# Side-chain substitutions in a minibinder directed at an HPr family phosphocarrier protein

The target was an HPr family phosphocarrier protein from a Lentisphaerota bacterium.

Target sequence: MCFLREAVFLITEVKILNRLGLHARPAALVAQCAAKFEAAISLTAQSGEAADAKSILSLLMLGAPCGSVLTLEAQGCDEAEALQVLSGLFAGKFDED

Starting binder sequence: SAAKMKRMREIAEAGLPELFPELNRLALELLMENPDDPKKGDEYAEEIKEINRAYKARVAKNAQ

Modelled complex:
Amino acid sequence: MCFLREAVFLITEVKILNRLGLHARPAALVAQCAAKFEAAISLTAQSGEAADAKSILSLLMLGAPCGSVLTLEAQGCDEAEALQVLSGLFAGKFDED
Amino acid sequence: SAAKMKRMREIAEAGLPELFPELNRLALELLMENPDDPKKGDEYAEEIKEINRAYKARVAKNAQ
């Protein structure tokens, strides 16, 4: 059973390192991965545009190119693991390049 | 597949907020059908983005 703490969430920065950016395949990987966690998870571009990391539709509309810095936020009982695993996808360039 | 794309377009025309989870699920399923063909995935993604824009516009129009 997850314990949710009001107004407490984890936040970190991730960078798009693969040449094609957050295109179809990386977006699907993020959505699939994020769906495994109980936490609410969002990605926010420097423009202020935010995407629900569990929504492939939101992620595709965000479409961040290579070099983009996004804010990754997670709130929930498994927020720390969610951030760690998702950050790993970005750092690993989604196994592209 | 053509069937998933057809259903997604039907959802977009209806513009019902409760159908968003189905729209999102179908989009993800479509992108995962051809993992060995990234060009096909990107082509689907362009159509999916168009459908999502139409869906959001219809949802907003229905809410007026």

All structures were computed, as was every judgement of whether a substitution strengthened, weakened or preserved binding; none was measured.

## 1. F20S+N24Q

When F20S+N24Q was introduced into the starting binder, which served as the first parent sequence, predicted binding declined. Both positions lay in the binder's second helix. Phe20 had rested against target Leu57, whereas the small, polar Ser20 made no lasting contact. Asn24 had formed hydrogen bonds with target Ser55 and with the backbone of target Ile56 and Leu57. Gln24, longer by one methylene group, kept the Ser55 bond but lost those to the backbone.

Either loss could have contributed, and a new contact between binder Leu31 and target Leu60 did not offset them. The parent sequence was retained.

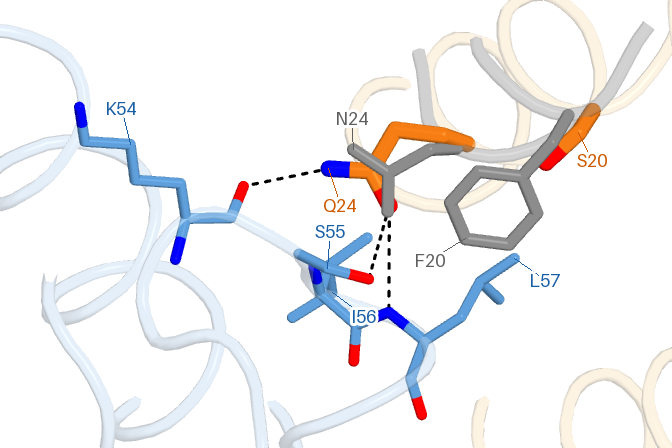
F20S+N24Q near target Lys54, Ser55, Ile56 and Leu57, with old side chains in gray, new ones in orange and target residues in blue. Dashes in these pictures mark polar contacts in a single prediction; the text counts only contacts that most of the models share.

## 2. D42Q

The effect of D42Q on target engagement was a large predicted reduction relative to the parent sequence. Asp42, in the binder's third helix, had lain against target His23 and formed hydrogen bonds with that residue and with the backbone of target Ala24. Gln42 only grazed them.

Ala24 lay where a target loop entered a helix, a setting in which backbone NH groups often lack partners. A short carboxylate probably suited this site better than a longer, neutral amide. The substitution was not kept.

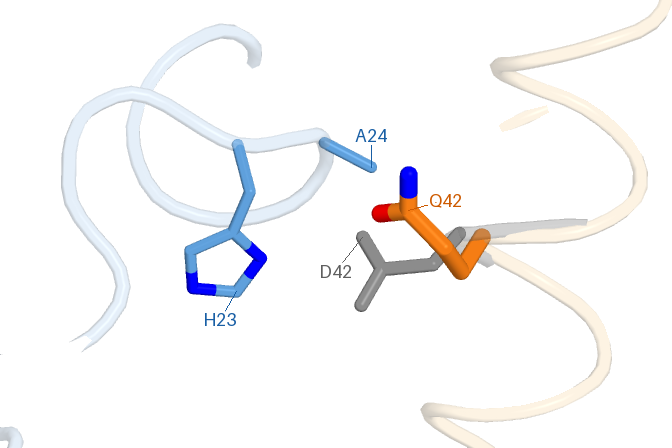
D42Q beside target His23 and Ala24.

## 3. N24D

Owing to N24D, the modelled interaction was reinforced. Asp24 made the same contacts as Asn24, lying against target Ser55 and Leu57 and forming hydrogen bonds with Ser55 and the backbone of Ile56 and Leu57.

The contacts alone therefore did not explain the gain. However, target Ile56 and Leu57 began a helix, and the amino end of a helix favors a nearby negative charge. Aspartate plausibly supplied that charge while preserving the reach of asparagine. This variant became the parent sequence.

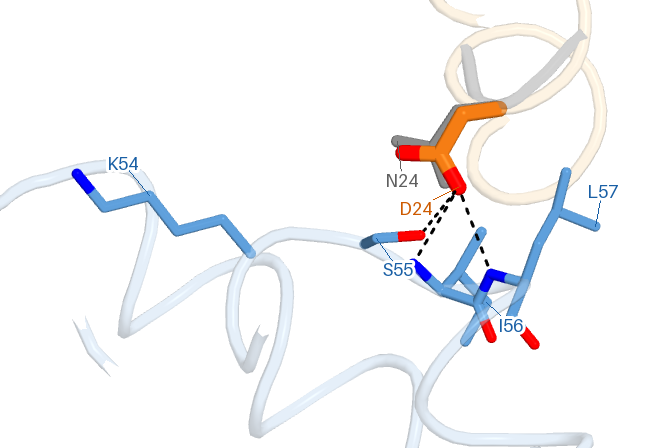
N24D beside target Lys54, Ser55, Ile56 and Leu57.

## 4. F20S+D24R

If the binder carried F20S+D24R, its binding was expected to weaken sharply. No reliable bound arrangement emerged, so the new side chains could not be assigned contacts. The pair removed both the Phe20 ring from target Leu57 and the carboxylate that had engaged target Ser55 and the adjoining backbone.

A long, positive arginine would be a poor partner for backbone NH groups, which may explain why this variant fared so badly, although the share due to F20S was not isolated. The parent sequence was unchanged.

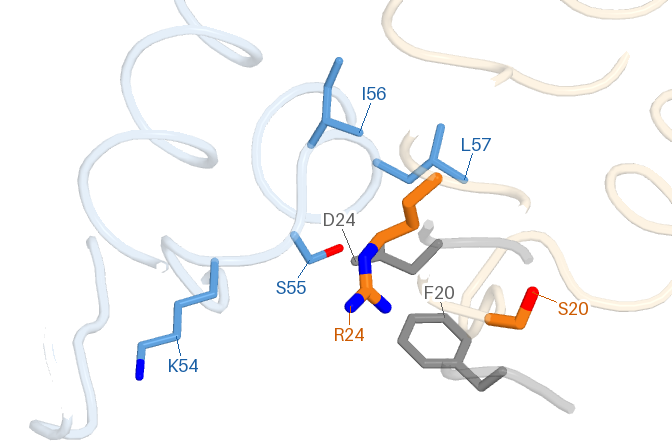
F20S+D24R, shown with target Lys54, Ser55, Ile56 and Leu57.

## 5. P35I+N52Y

With the introduction of P35I+N52Y, predicted binding improved. Pro35, in the loop between the binder's second and third helices, had made no persistent contact, whereas Ile35 lay against target Arg25 and Leu29. In the third helix, Asn52 had touched target Leu57, and the larger Tyr52 covered both Leu57 and Met61. Binder Leu28, Leu31 and Met32 also gained contacts with target Ala31, Leu60 and Ala28, respectively.

Both substitutions appeared to extend the buried nonpolar surface, but neither was tested alone, so the credit belonged to the pair. Both were carried forward with Asp24 in the new parent sequence.

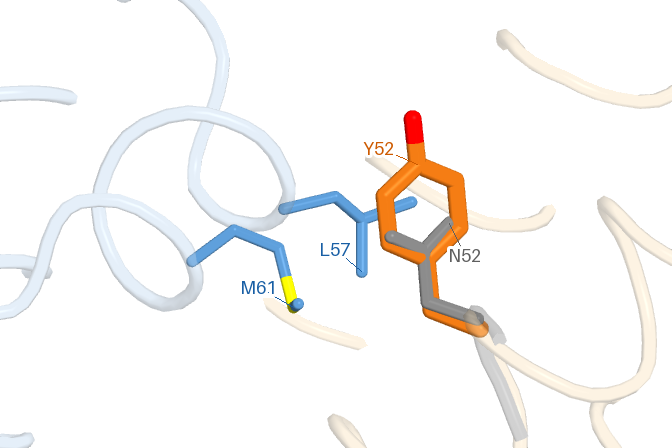
N52Y beside target Leu57 and Met61.

## 6. L28Q+L31P

Computed target engagement fell far below that of the parent sequence with L28Q+L31P. In the binder's second helix, Leu28 had contacted target Ala28, Ala31 and Ile56, while Leu31 had contacted target Ala24, Ile56 and Leu60. Of these partners, each new residue kept only Ile56, although Gln28 added hydrogen bonds to the backbone of target Lys54 and Ile56.

The disturbance spread: binder Leu23 lost target Leu57, and Asp24 lost its bond to the Ile56 backbone. New contacts from binder Met32 and Ile35 did not compensate. A polar group in a nonpolar patch and a helix-disrupting proline were both likely liabilities, and the variant was discarded.

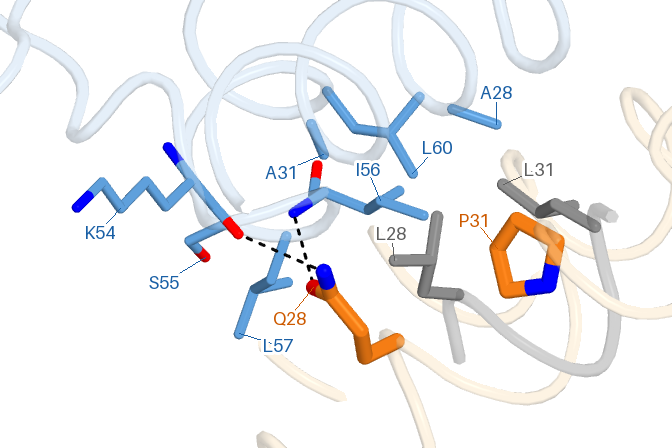
L28Q+L31P among target Ala28, Ala31, Lys54, Ser55, Ile56, Leu57 and Leu60.

## 7. F20Y+K56Q

The modelled interaction was essentially undisturbed by F20Y+K56Q. Tyr20 preserved the ring contact with target Leu57 and added a hydrogen bond to target Ser55. In the binder's third helix, Lys56 had only brushed target Met61, and Gln56 made no sustained contact.

Either both changes mattered little or their effects cancelled. The parent sequence was kept.

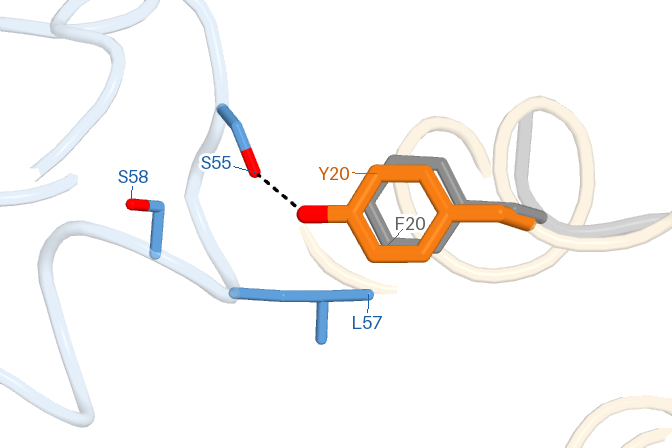
F20Y near target Ser55, Leu57 and Ser58.

## 8. I35N+D42T

If I35N+D42T was placed in the parent sequence, binding was predicted to weaken. Asn35 scarcely reached target Arg25 and gave up the contact that Ile35 had made with target Leu29. Thr42 lost the hydrogen bonds to target His23 and the Ala24 backbone. Binder Leu31 and Ala45 also lost contact with target Leu60.

The result agreed with D42Q in suggesting that a neutral polar residue could not replace Asp42, but the loss of nonpolar contact at position 35 may also have contributed. Neither substitution was adopted.

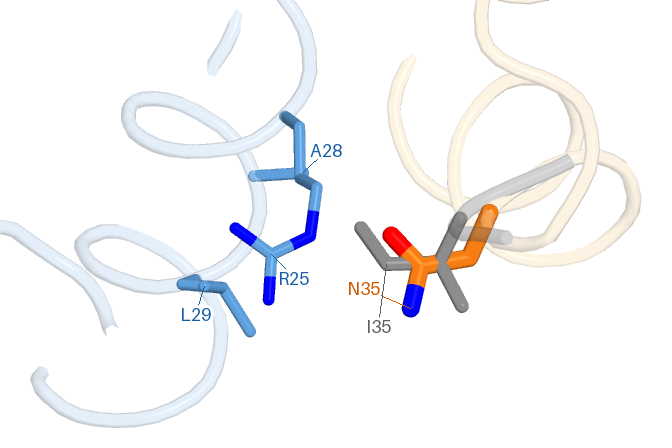
I35N near target Arg25, Ala28 and Leu29.

## 9. F20Y

When F20Y was introduced alone, predicted binding held steady. Tyr20 again lay against target Leu57, as Phe20 had, and formed a hydrogen bond with target Ser55, while binder Leu31 lost its contact with target Leu60.

The added bond brought no net advantage, perhaps because it merely replaced bonds to water. The similar outcome with and without K56Q also suggested that Gln56 had cost little. Phe20 remained in the parent sequence.

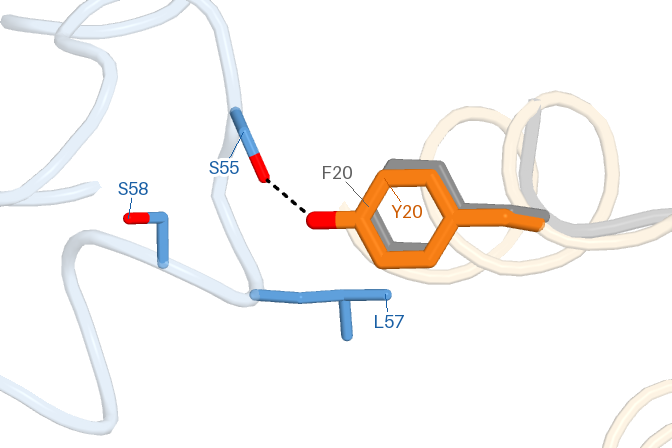
F20Y with target Ser55, Leu57 and Ser58.

## 10. L31I

L31I left computed target engagement comparable to that of the parent sequence. Ile31 kept the contacts with target Ala24 and Ile56 but exchanged target Leu60 for Ala28. Binder Leu28, Ile35 and Ile48 lost contact with target Ala31, Leu29 and Leu60, respectively.

The site evidently tolerated a differently branched side chain of the same size and nonpolar character. Without a gain, the substitution was not carried forward.

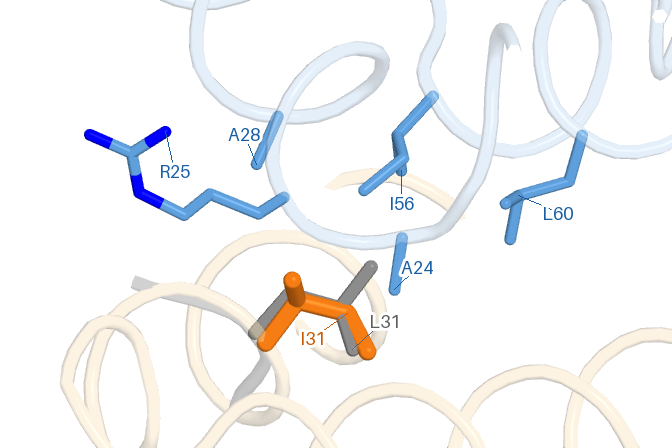
L31I among target Ala24, Arg25, Ala28, Ile56 and Leu60.

## 11. E10A+F20Y

Under E10A+F20Y, the predicted interaction remained about as strong as before. Position 10, in the binder's first helix, made no regular contact with the target as either glutamate or alanine. Tyr20 once more added a hydrogen bond to target Ser55 while covering Leu57.

Because F20Y alone had been neutral, the charge of Glu10 appeared to contribute little. The parent sequence stood.

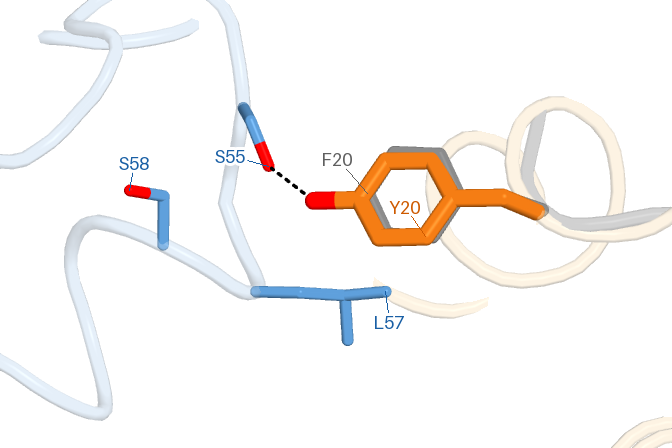
F20Y alongside target Ser55, Leu57 and Ser58.

## 12. A2G

If the binder received A2G, binding was expected to stay about the same. Neither Ala2 nor Gly2, at the start of the first helix, engaged the target, and the substitution was not retained.

The contact between binder Leu31 and target Leu60 disappeared even with this remote change, suggesting that it was marginal and that its loss alone said little about a variant.

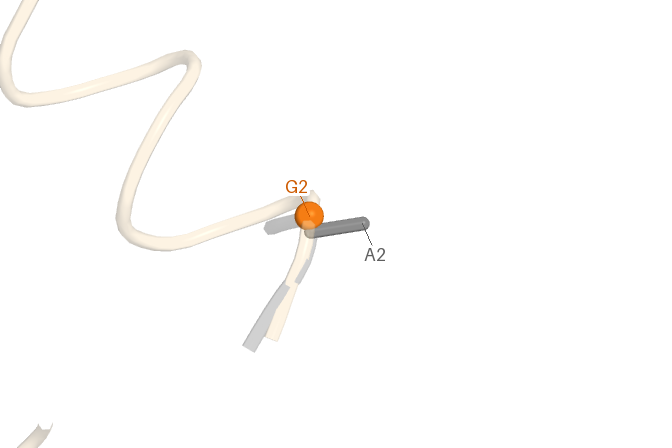
A2G, with no target residue close enough to be drawn.

## 13. A27V+K49Y

When A27V+K49Y was introduced, modelled binding was largely unchanged. Ala27, in the binder's second helix, had only skimmed target Ile56 and Leu57, whereas Val27 sat against both. In the third helix, Tyr49 preserved the contacts of Lys49 with target Leu60 and Met61 and added a hydrogen bond to the Leu60 backbone.

However, binder Ala45 lost target Ala24 and Leu60, and binder Leu31 lost Leu60. The larger side chains may have redistributed contact without improving the overall fit. The parent sequence was retained.

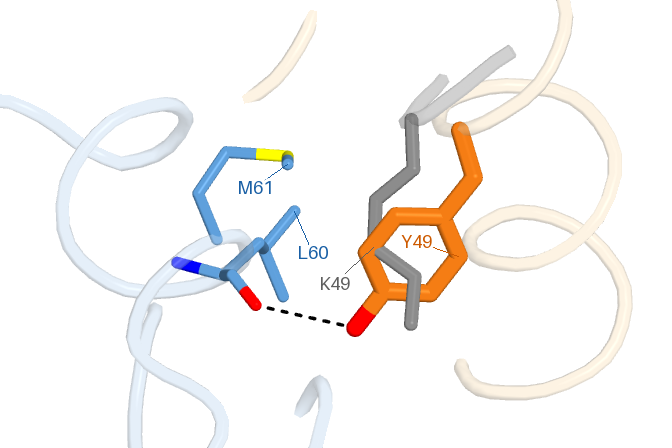
K49Y beside target Leu60 and Met61.

## 14. A27F+K56E

The effect of A27F+K56E was to reduce predicted target engagement. Phe27 reached target Ile56, Leu57 and Leu60, well beyond the slight contact of Ala27, while Glu56 lost the faint contact of Lys56 with target Met61. Binder Leu31 shifted from target Leu60 to Ala28, Ala45 lost target Ala24, and Ile48 lost target Leu60.

The ring may have crowded its neighbors away from the target, although the charge reversal at binder position 56 could also have been responsible. The pair was rejected.

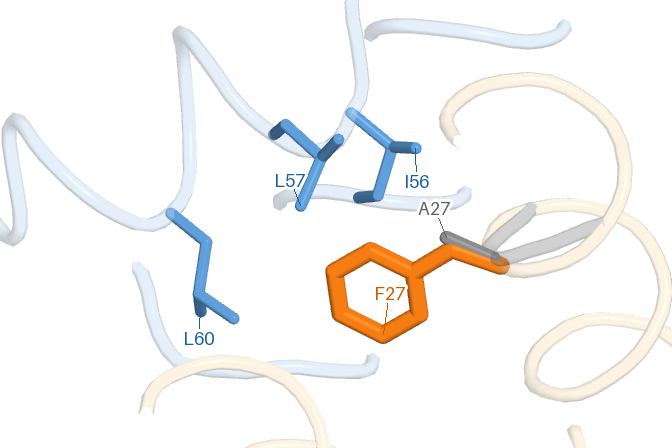
A27F near target Ile56, Leu57 and Leu60.

## 15. A45I

As a result of A45I, the modelled interaction was undermined. Ala45, in the binder's third helix, had fitted against target Ala24 and Leu60. Ile45 kept both contacts and also reached target His23, while binder Leu31 lost target Leu60.

These contacts did not clearly account for the decline. One possibility was that the space, close to the Asp42 hydrogen bonds, suited a methyl group but not a bulky, branched side chain. Ala45 was kept.

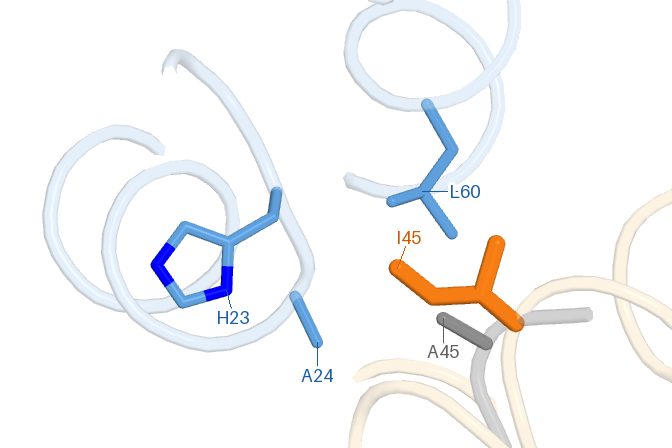
A45I among target His23, Ala24 and Leu60.

## 16. A27L+K56E

If A27L+K56E was introduced, binding was predicted to weaken. Leu27 pressed against target Ile56 and Leu57, which Ala27 had hardly touched, and Glu56 again stayed clear of the target. As in the Phe27 variant, binder Leu31 moved from target Leu60 to Ala28, Ala45 lost target Ala24, and Ile48 lost target Leu60.

This recurring pattern was consistent with room at position 27 for valine but not for larger residues. Both weakened variants also carried K56E, however, so the cause remained unresolved. The parent sequence was unchanged.

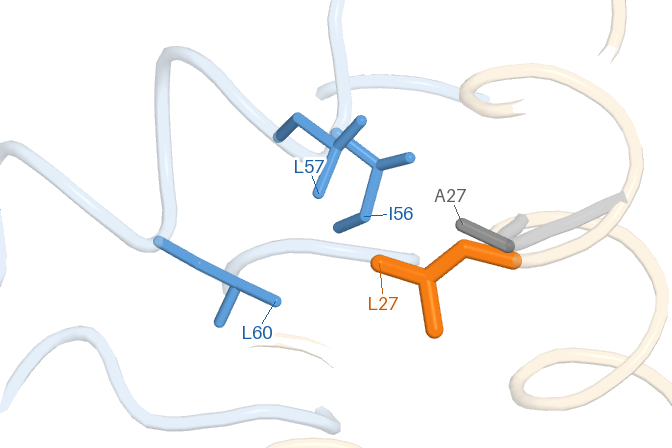
A27L near target Ile56, Leu57 and Leu60.

## Final design and requirements of the target

The best design was variant 5, which combined N24D+P35I+N52Y. It had a confidently modelled interface and was predicted to bind far better than the starting binder.

Final binder sequence: SAAKMKRMREIAEAGLPELFPELDRLALELLMENIDDPKKGDEYAEEIKEIYRAYKARVAKNAQ

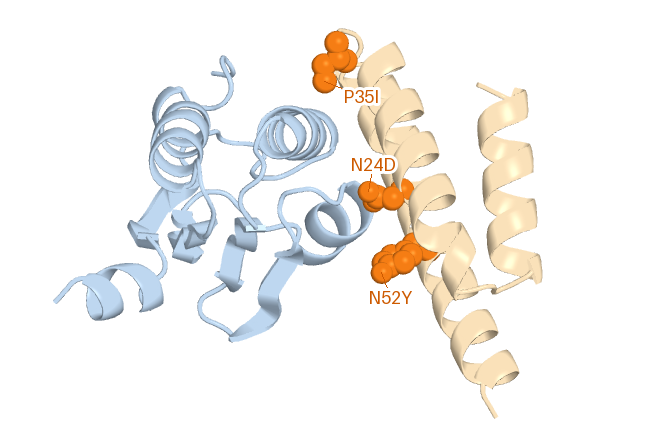
The final complex, with the target in pale blue, the binder in pale orange and side chains differing from the start as orange spheres.

The predictions favored a short, acidic side chain at the start of each contacted target helix: binder Asp24 at target Ser55 and the Ile56 and Leu57 backbone, and binder Asp42 at target His23 and the Ala24 backbone. Aspartate outperformed asparagine at position 24 and glutamine at position 42.

Around these anchors, the models favored nonpolar contact. This came from phenylalanine or tyrosine at binder position 20 against target Leu57, and from Leu28 and leucine or isoleucine at position 31 against target Ile56 and the nearby alanines. Binder Ile35, on target Arg25 and Leu29, and Tyr52, on target Leu57 and Met61, were favored as a pair. Binder Leu23, Met32, Ile48, Lys49 and Arg53 completed the surface, though none was varied alone.

The predictions argued against replacing either aspartate and against bulk at binder position 45. On the less direct evidence of paired substitutions, they also disfavored serine at 20, glutamine at 28 with proline at 31, and a large residue at 27 with glutamate at 56. Additional contacts or hydrogen bonds did not by themselves improve predicted binding, and seemed most useful when they left the existing fit intact.